The target is an intracellular proteinase inhibitor from Halobacteria: MRRRALLAAAGTSLASLGGCLGAPEYTITDVTVTSTAPFEFDVTVVDPDAIVEHPAELEFEVRNGSDRPLRVRNTGVWPFGLLQLVYSREESAAGTILWTERYETSQYVDAENRSSYGVESTPLVRALDAGDTVSETYELHGDGVHEAGTAYVIGEFESPVFEYQRDGDDDWTAFTPTIEVAIATKEWVSL

The starting design is a 65-residue minibinder: QAFRRRKRVYVFGNVKIIIDFLDEDEAIIIIYSRNGVRVYRTRAFEFIVRRENGRIRIILRRRRR

Predicted complex (target, then binder):
């Protein structure tokens, strides 16, 4: 049982109450998602504000829109794996990891902190039955945001968001929806 | 313990280092930085990554054969 995350979150909250003068804060102003068959995929902004006091929160949700069960695989946590925010889909640059409590409870993830983590390459495979939905919440911490503007969510290792396989197939197919996140600087209101 | 293929990530500002452990004594190091991406293949089983005096150091260890 990993209790370190709860203590770290509490410690983070205390540090946030201490306030960093001049640290930029951000807000998510829009999320645009494309989805392709067989999945209905959506991302909901649960909390848009990535500020010193708390991260922004995004809920990722996928439904098997086909009439057949699908096998879905990923590493680390199921089904969305480790995700990152990047500013270019084509240029390989350092992205910032999106965090979830699931990293801290997975036996396949060594979740020390957002700047030092590990993952076993063991594939996690589970069925997603026809019509079934699964969701997971990921955090965007403001100290990982480089700038306001258009950003994207992709797999941490430039992998697809997950891979899937129809019953009877030998091959795995990448699921790589476009996930565009619009980010603005959060301004303080003057007296 | 039996080898488990895994990845380890370290982040230092705009620099991201990924170490992909391929087997017991071989790994790929990927470094994302402002200068682009550099990829190294090496024979090592353990890596220590530290920031010292504004530099990032990667220390490699090899198994005895």
């Amino acid at each position: 049982m990993r209790r370190r995350a709860l203590l770290a979150a509490a410690g983070t909250s205390l540090a946030s109450l201490g306030g960093c003068l001049g640290a930029p804060e951000y807000t998510i102003t829009d999320v645009t998602v494309t989805s392709t068959a067989p999945f209905e995929f959506d991302v909901t902004v649960v909390d848009p504000d990535a500020i010193v006091e708390h991260p922004a929160e995004l809920e990722f949700e996928v439904r098997n829109g086909s009439d057949r069960p699908l096998r879905v695989r990923n590493t680390g946590v199921w089904p969305f794996g480790l995700l990152q925010l990047v500013y270019s889909r084509e240029e390989s640059a350092a992205g910032t990891i999106l965090w979830t409590e699931r990293y801290e409870t997975s036996q396949y993830v060594d979740a020390e902190n957002r700047s030092s983590y590990g993952v076993e390459s063991t594939p996690l495979v589970r069925a997603l039955d026809a019509g079934d939905t699964v969701s997971e919440t990921y955090e965007l911490h403001g100290d990982g945001v480089h700038e306001a503007g258009t950003a994207y969510v992709i797999g941490e290792f430039e992998s697809p968001v997950f891979e899937y396989q129809r019953d009877g197939d030998d091959d795995w197919t990448a699921f790589t929806p476009t996930i565009e996140v619009a980010i603005a600087t959060k301004e303080w209101v003057s007296l | 313990q039996a080898f488990r293929r895994r990845k380890r990530v370290y982040v230092f500002g705009n620099v991201k280092i990924i170490i992909d452990f391929l087997d017991e004594d071989e790994a790929i190091i990927i470094i994302y930085s402002r200068n682009g991406v550099r990829v190294y293949r090496t024979r090592a089983f353990e890596f220590i990554v530290r920031r010292e005096n504004g530099r990032i150091r990667i220390i490699l260890r090899r198994r005895r054969r």

The binder's first strand pairs, backbone to backbone, along target residues S115 to S121. Nearby lie the target's S92–G95 loop, its aromatic F157 and several acidic side chains. All structures and binding outcomes here are computed, not measured. Each round makes substitutions in the incumbent, the best binder so far.

Round 1. Might the R5Y, R6L, V37Y variant bind more poorly? R5 makes a backbone hydrogen bond with target S121, R6 grazes that stretch, and V37 rests on target S92.

Prediction: Yes, poorer binding is expected. Y37 keeps its contact, but the binder shifts and loses the S121 bond, a plausible cause.

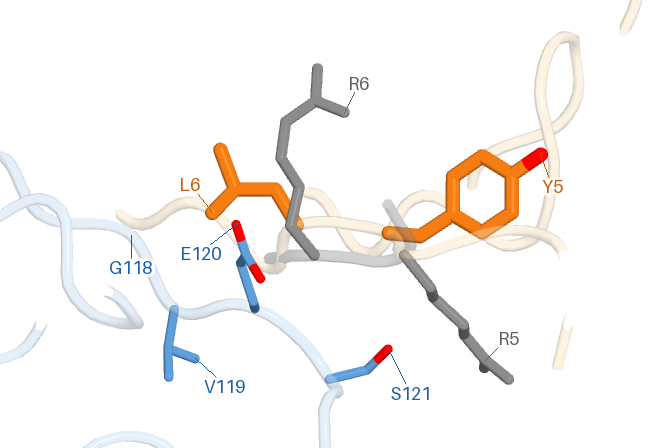
R5Y and R6L beside target V119, E120 and S121, with old side chains gray, new ones orange and target residues blue. These views use one predicted model apiece and draw its polar contacts as dashes; the text counts only contacts that most of the models share.

Round 2. How do R6Y, V11Y and Y32H affect the favourability of binding? R6 makes only glancing contact, V11 pairs with target S115, and Y32 lies against target S92–A94 while hydrogen-bonding to E158.

Prediction: It should fall steeply. The binder shifts and both new tyrosines find contacts, but H32 holds only the backbone of target E91. Losing Y32's interactions may outweigh the gains.

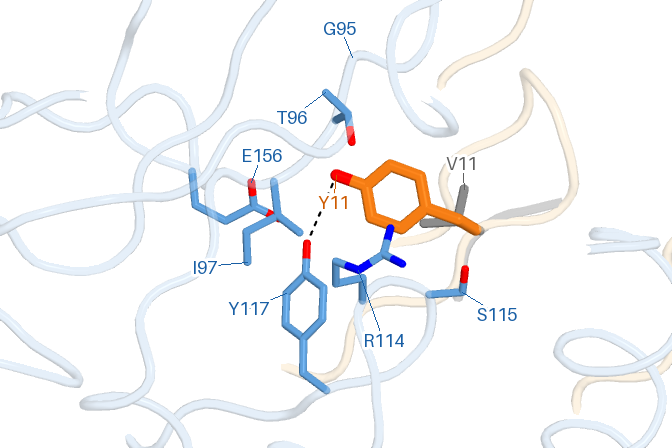
V11Y near target G95, S115 and Y117, with the old binder overlaid on the new pose.

Round 3. Are K7S, R8P and Y10F tolerated without loss of affinity? K7 pairs with target V119 and touches F157. R8 forms salt bridges with target D110 and E112 and contacts S116 and Y117, while Y10 skims the target strand.

Prediction: No, much of the computed affinity is lost, and no reliable bound arrangement emerges. Proline lacks both arginine's charge and a backbone NH, so it may disrupt the strand.

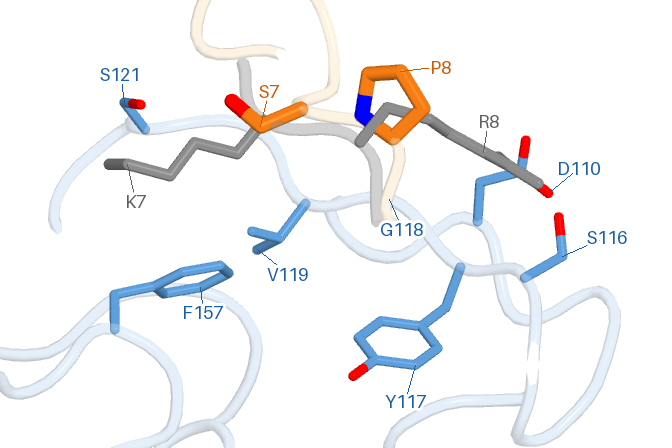
R8P and K7S, overlaid on the earlier pose, near target D110, V119 and F157.

Round 4. Do K7V and V9S improve, impair or maintain binding? K7 and V9 pair with target V119 and Y117 respectively, and both touch F157.

Prediction: They likely impair it. Pairing survives and S9 hydrogen-bonds to target E156, but the binder moves and Y32 loses target A93 and E158. Serine may suit these aromatic neighbours less well than valine.

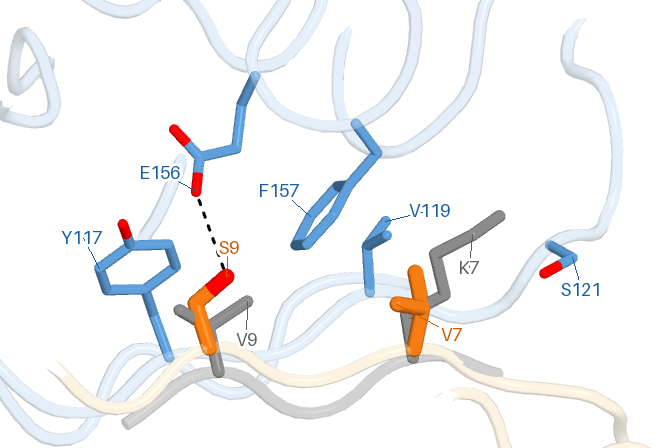
V9S and K7V with target Y117, V119, E156 and F157.

Round 5. Could V9I, Y10L and K16L weaken the interaction? V9 sits against target Y117 and F157, and Y10 is scarcely engaged. K16 hydrogen-bonds to target Q84 and G95 and forms a salt bridge with E156.

Prediction: Yes, they likely weaken it greatly. L16 nestles against target Q84, T96 and I97 but cannot replace lysine's polar bonds. Binder positions 7, 9 and 18 also leave target F157, and either loss could matter.

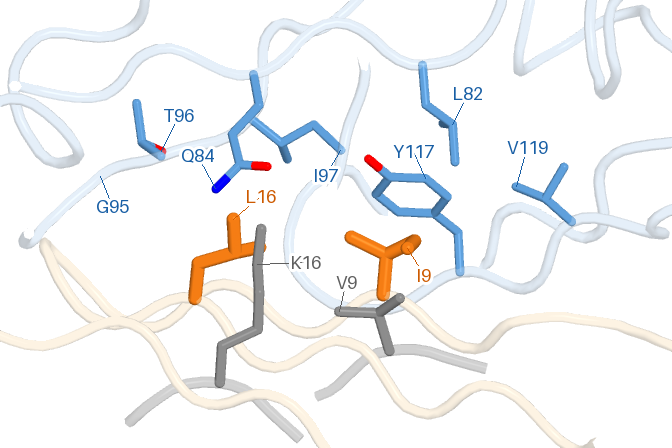
V9I and K16L among target Q84, T96, I97 and Y117.

Round 6. Do R4P, R5G and K7L give better affinity than the incumbent has? R4 forms a salt bridge with target E120, while R5 and K7 pair with target S121 and V119.

Prediction: No, far poorer affinity is expected. Both backbone pairings persist in a shifted pose, but the salt bridge goes. Removing three positive charges near an acidic surface may hurt, as may reshaping the loop.

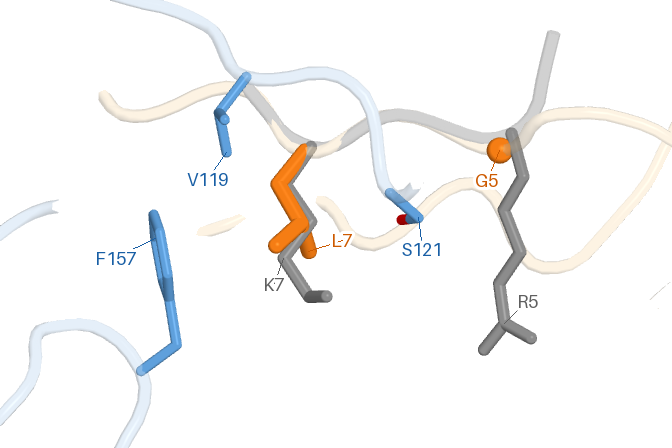
K7L and R5G beside target V119, S121 and F157.

Round 7. Might the K7I, N14R, Y32W variant bind more poorly? K7 touches target F157, N14 brushes target A94 and H146, and Y32 hydrogen-bonds to target E158.

Prediction: Yes, it should bind less well. R14 engages target H146 and E147, and I7 retains K7's contacts. However, W32 lacks the E158 bond and binder I18 slips off target F157, which may explain the decline.

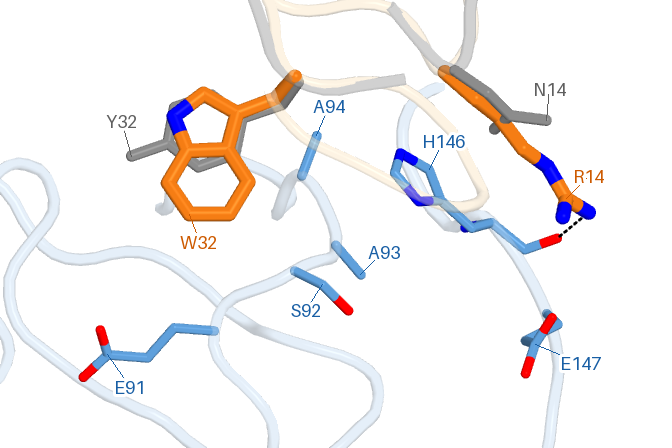
Y32W and N14R near target S92–A94, H146 and E147, with the old binder overlaid on the new pose.

Round 8. How do R4I and R62Y affect the favourability of binding? R4 pairs its charge with target E120, while R62 has no lasting target contact.

Prediction: It should rise, and this variant becomes the incumbent. I4 lies against target E120, so that salt bridge appears dispensable. Y62 stays off the interface, though neither substitution can be credited alone.

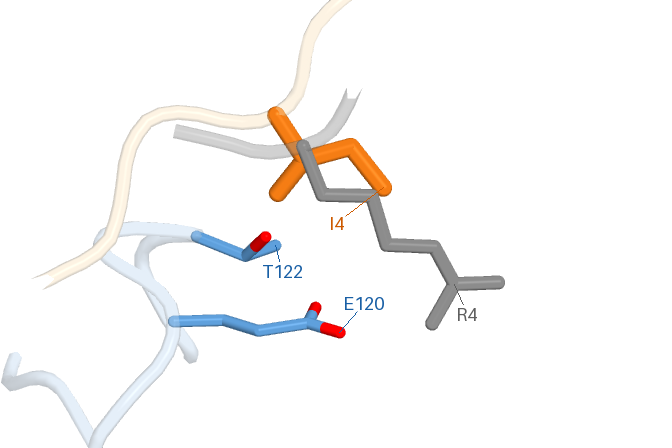
R4I beside target E120 and T122.

Round 9. Are I4Y and Y32K tolerated without loss of affinity? I4 rests on target E120, and Y32 contacts target A93, A94 and E158.

Prediction: No, modelled affinity drops. Y4 hardly reaches E120, while K32 forms a salt bridge with E158 but loses A93. Charge pairing may not repay the reduced packing.

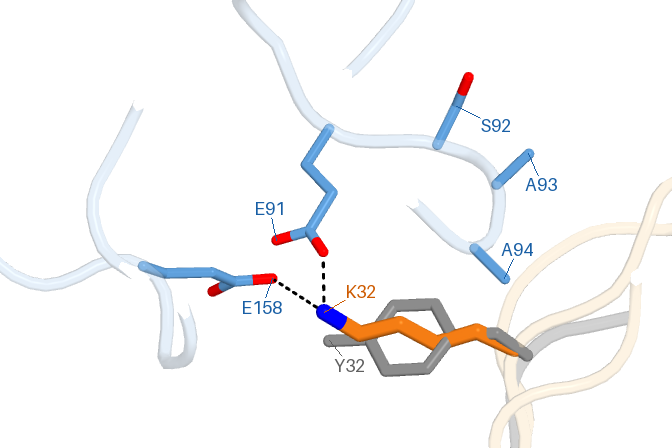
Y32K with target A93, A94 and E158.

Round 10. Do R5D, V11T and I17V improve, impair or maintain binding? R5 and V11 pair with target S121 and S115, while I17 has no stable target partner.

Prediction: They likely impair it severely. T11 keeps its backbone bond but packs less, and D5 disengages, perhaps repelled by nearby target E120.

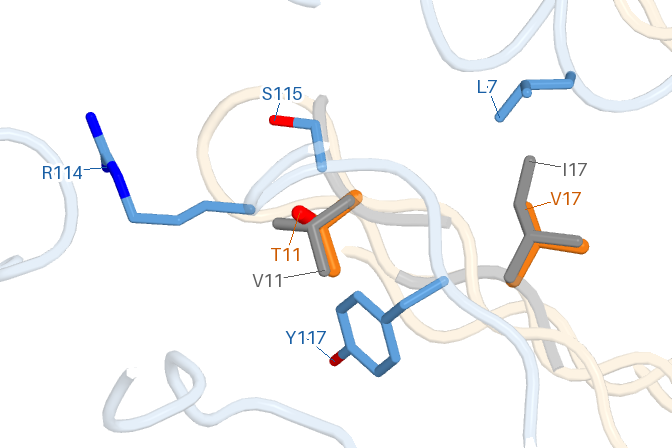
V11T and I17V with target R114, S115 and Y117, the old binder overlaid on the new pose.

Round 11. Could Y10N, V11S and I18L weaken the interaction? Y10 grazes target S116, V11 pairs with target S115, and I18 leans on target F157.

Prediction: Yes, weakening is expected. N10 gains a hydrogen bond to S116, and the other two keep their contacts. The cost may be indirect, since binder K16 and Y32 lose hydrogen bonds to target G95 and E158.

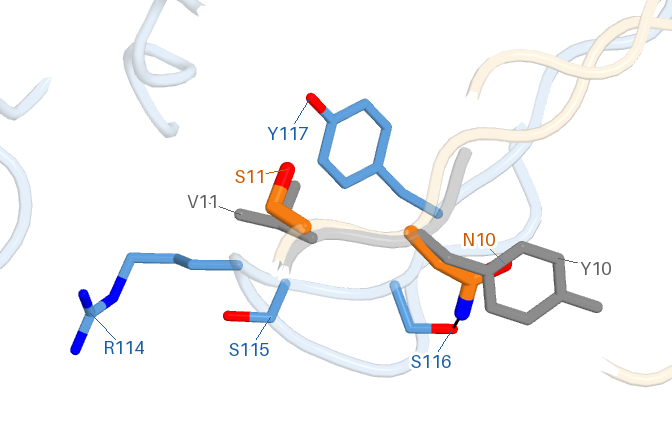
V11S and Y10N along target S115, S116 and Y117.

Round 12. Do R6H, N14R and R51Y give better affinity than the incumbent has? R6 skims target V119–S121, and neither N14 nor R51 holds a persistent contact.

Prediction: Yes, computed affinity improves, making this the incumbent. R14 lies against target H146 and hydrogen-bonds to its backbone, while H6 and Y51 add no contacts. Arginine's reach may help, although it is not tested alone and did not rescue round 7.

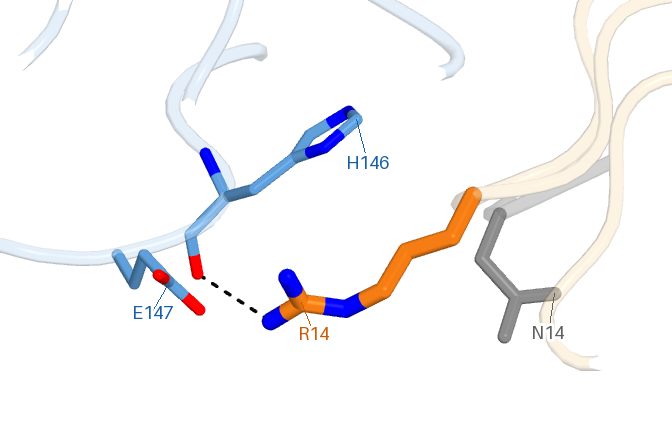
N14R beside target H146 and E147.

Round 13. Might the R5L, V9R, K16Y variant bind more poorly? R5 pairs with target S121, V9 touches target Y117 and F157, and K16 bonds to target Q84, G95 and E156.

Prediction: Yes, much poorer binding is expected. L5 stays paired, R9 takes over Q84 and E156, and Y16 lies along target A93–G95. Binder Y32 and V37 lose contacts on that loop, so the larger residues may be crowding it.

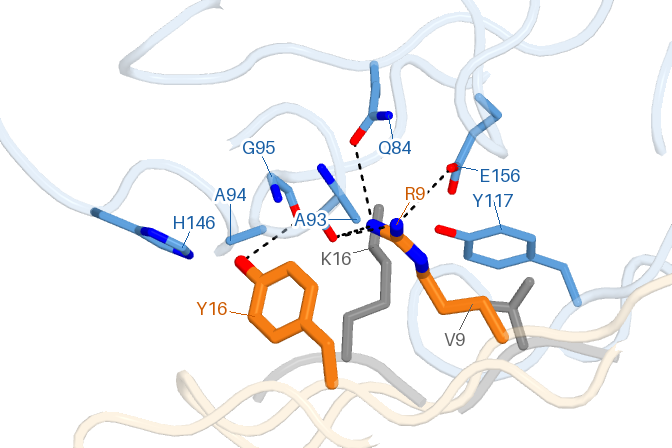
V9R and K16Y among target Q84, A93–G95 and E156.

Round 14. How do R8A, V9M and R14N affect the favourability of binding? R8 bridges to target D110 and E112, V9 pairs with target Y117, and R14 holds target H146.

Prediction: It should drop sharply. Both arginines' bonds vanish, and M9 pairs with target V119 in a different pose. R8's salt bridges may help keep the strands in register.

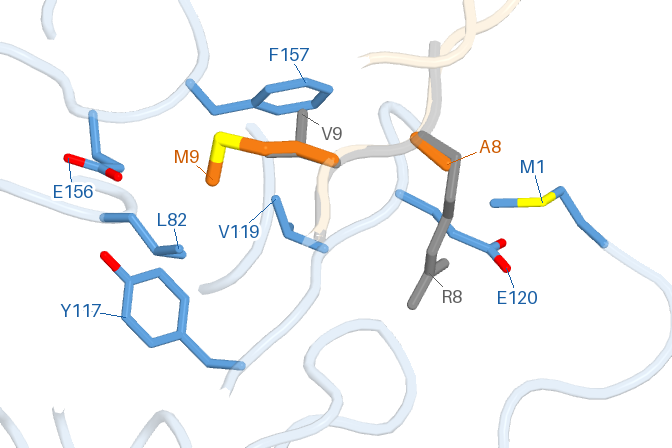
V9M and R8A near target Y117, V119 and F157, with the old binder overlaid on the new pose.

Round 15. Are I56V and L60E tolerated without loss of affinity? Both positions lie in the binder's sixth strand, without lasting target contact.

Prediction: Yes, modelled affinity is about unchanged, and the incumbent stays. Neither new residue engages the target, which probably explains the tolerance.

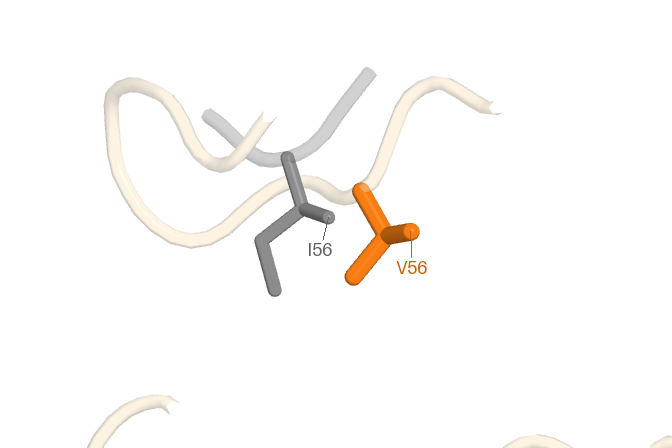
I56V, with no target residue near enough to draw.

The best design comes from round 12, carries R4I, R6H, N14R, R51Y and R62Y, and is predicted to bind far better than the start: QAFIRHKRVYVFGRVKIIIDFLDEDEAIIIIYSRNGVRVYRTRAFEFIVRYENGRIRIILRYRRR

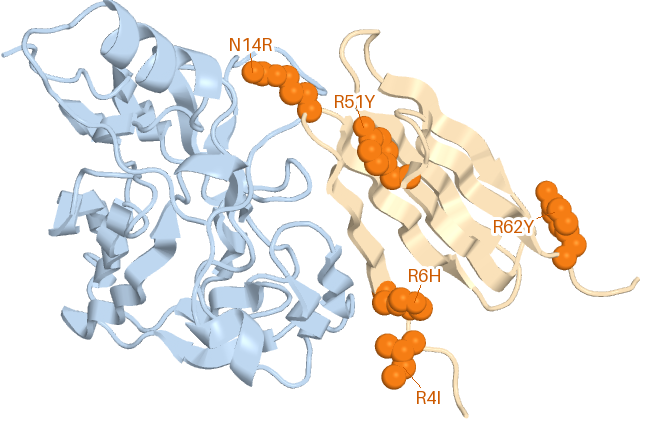
The final complex, with the target pale blue, the binder pale orange and side chains changed from the start as orange spheres.

The predictions favour a binder whose positions 5, 7, 9 and 11 pair with the backbone of target S121, V119, Y117 and S115, with positive side chains at 5 and 7 and compact valines at 9 and 11. They also favour R8 facing target D110 and E112, K16 facing target E156, I18 against target F157, and a tyrosine at 32 that both covers the target's S92–A94 loop and bonds to E158. At the edges, isoleucine at 4 and arginine at 14 accompany the predicted gains.

Because substitutions come in groups, these preferences are inferences. They argue against proline in the pairing strand, an acid at position 5, removing the charge at 8 or 16, and enlarging 9 or 11 merely to add contacts.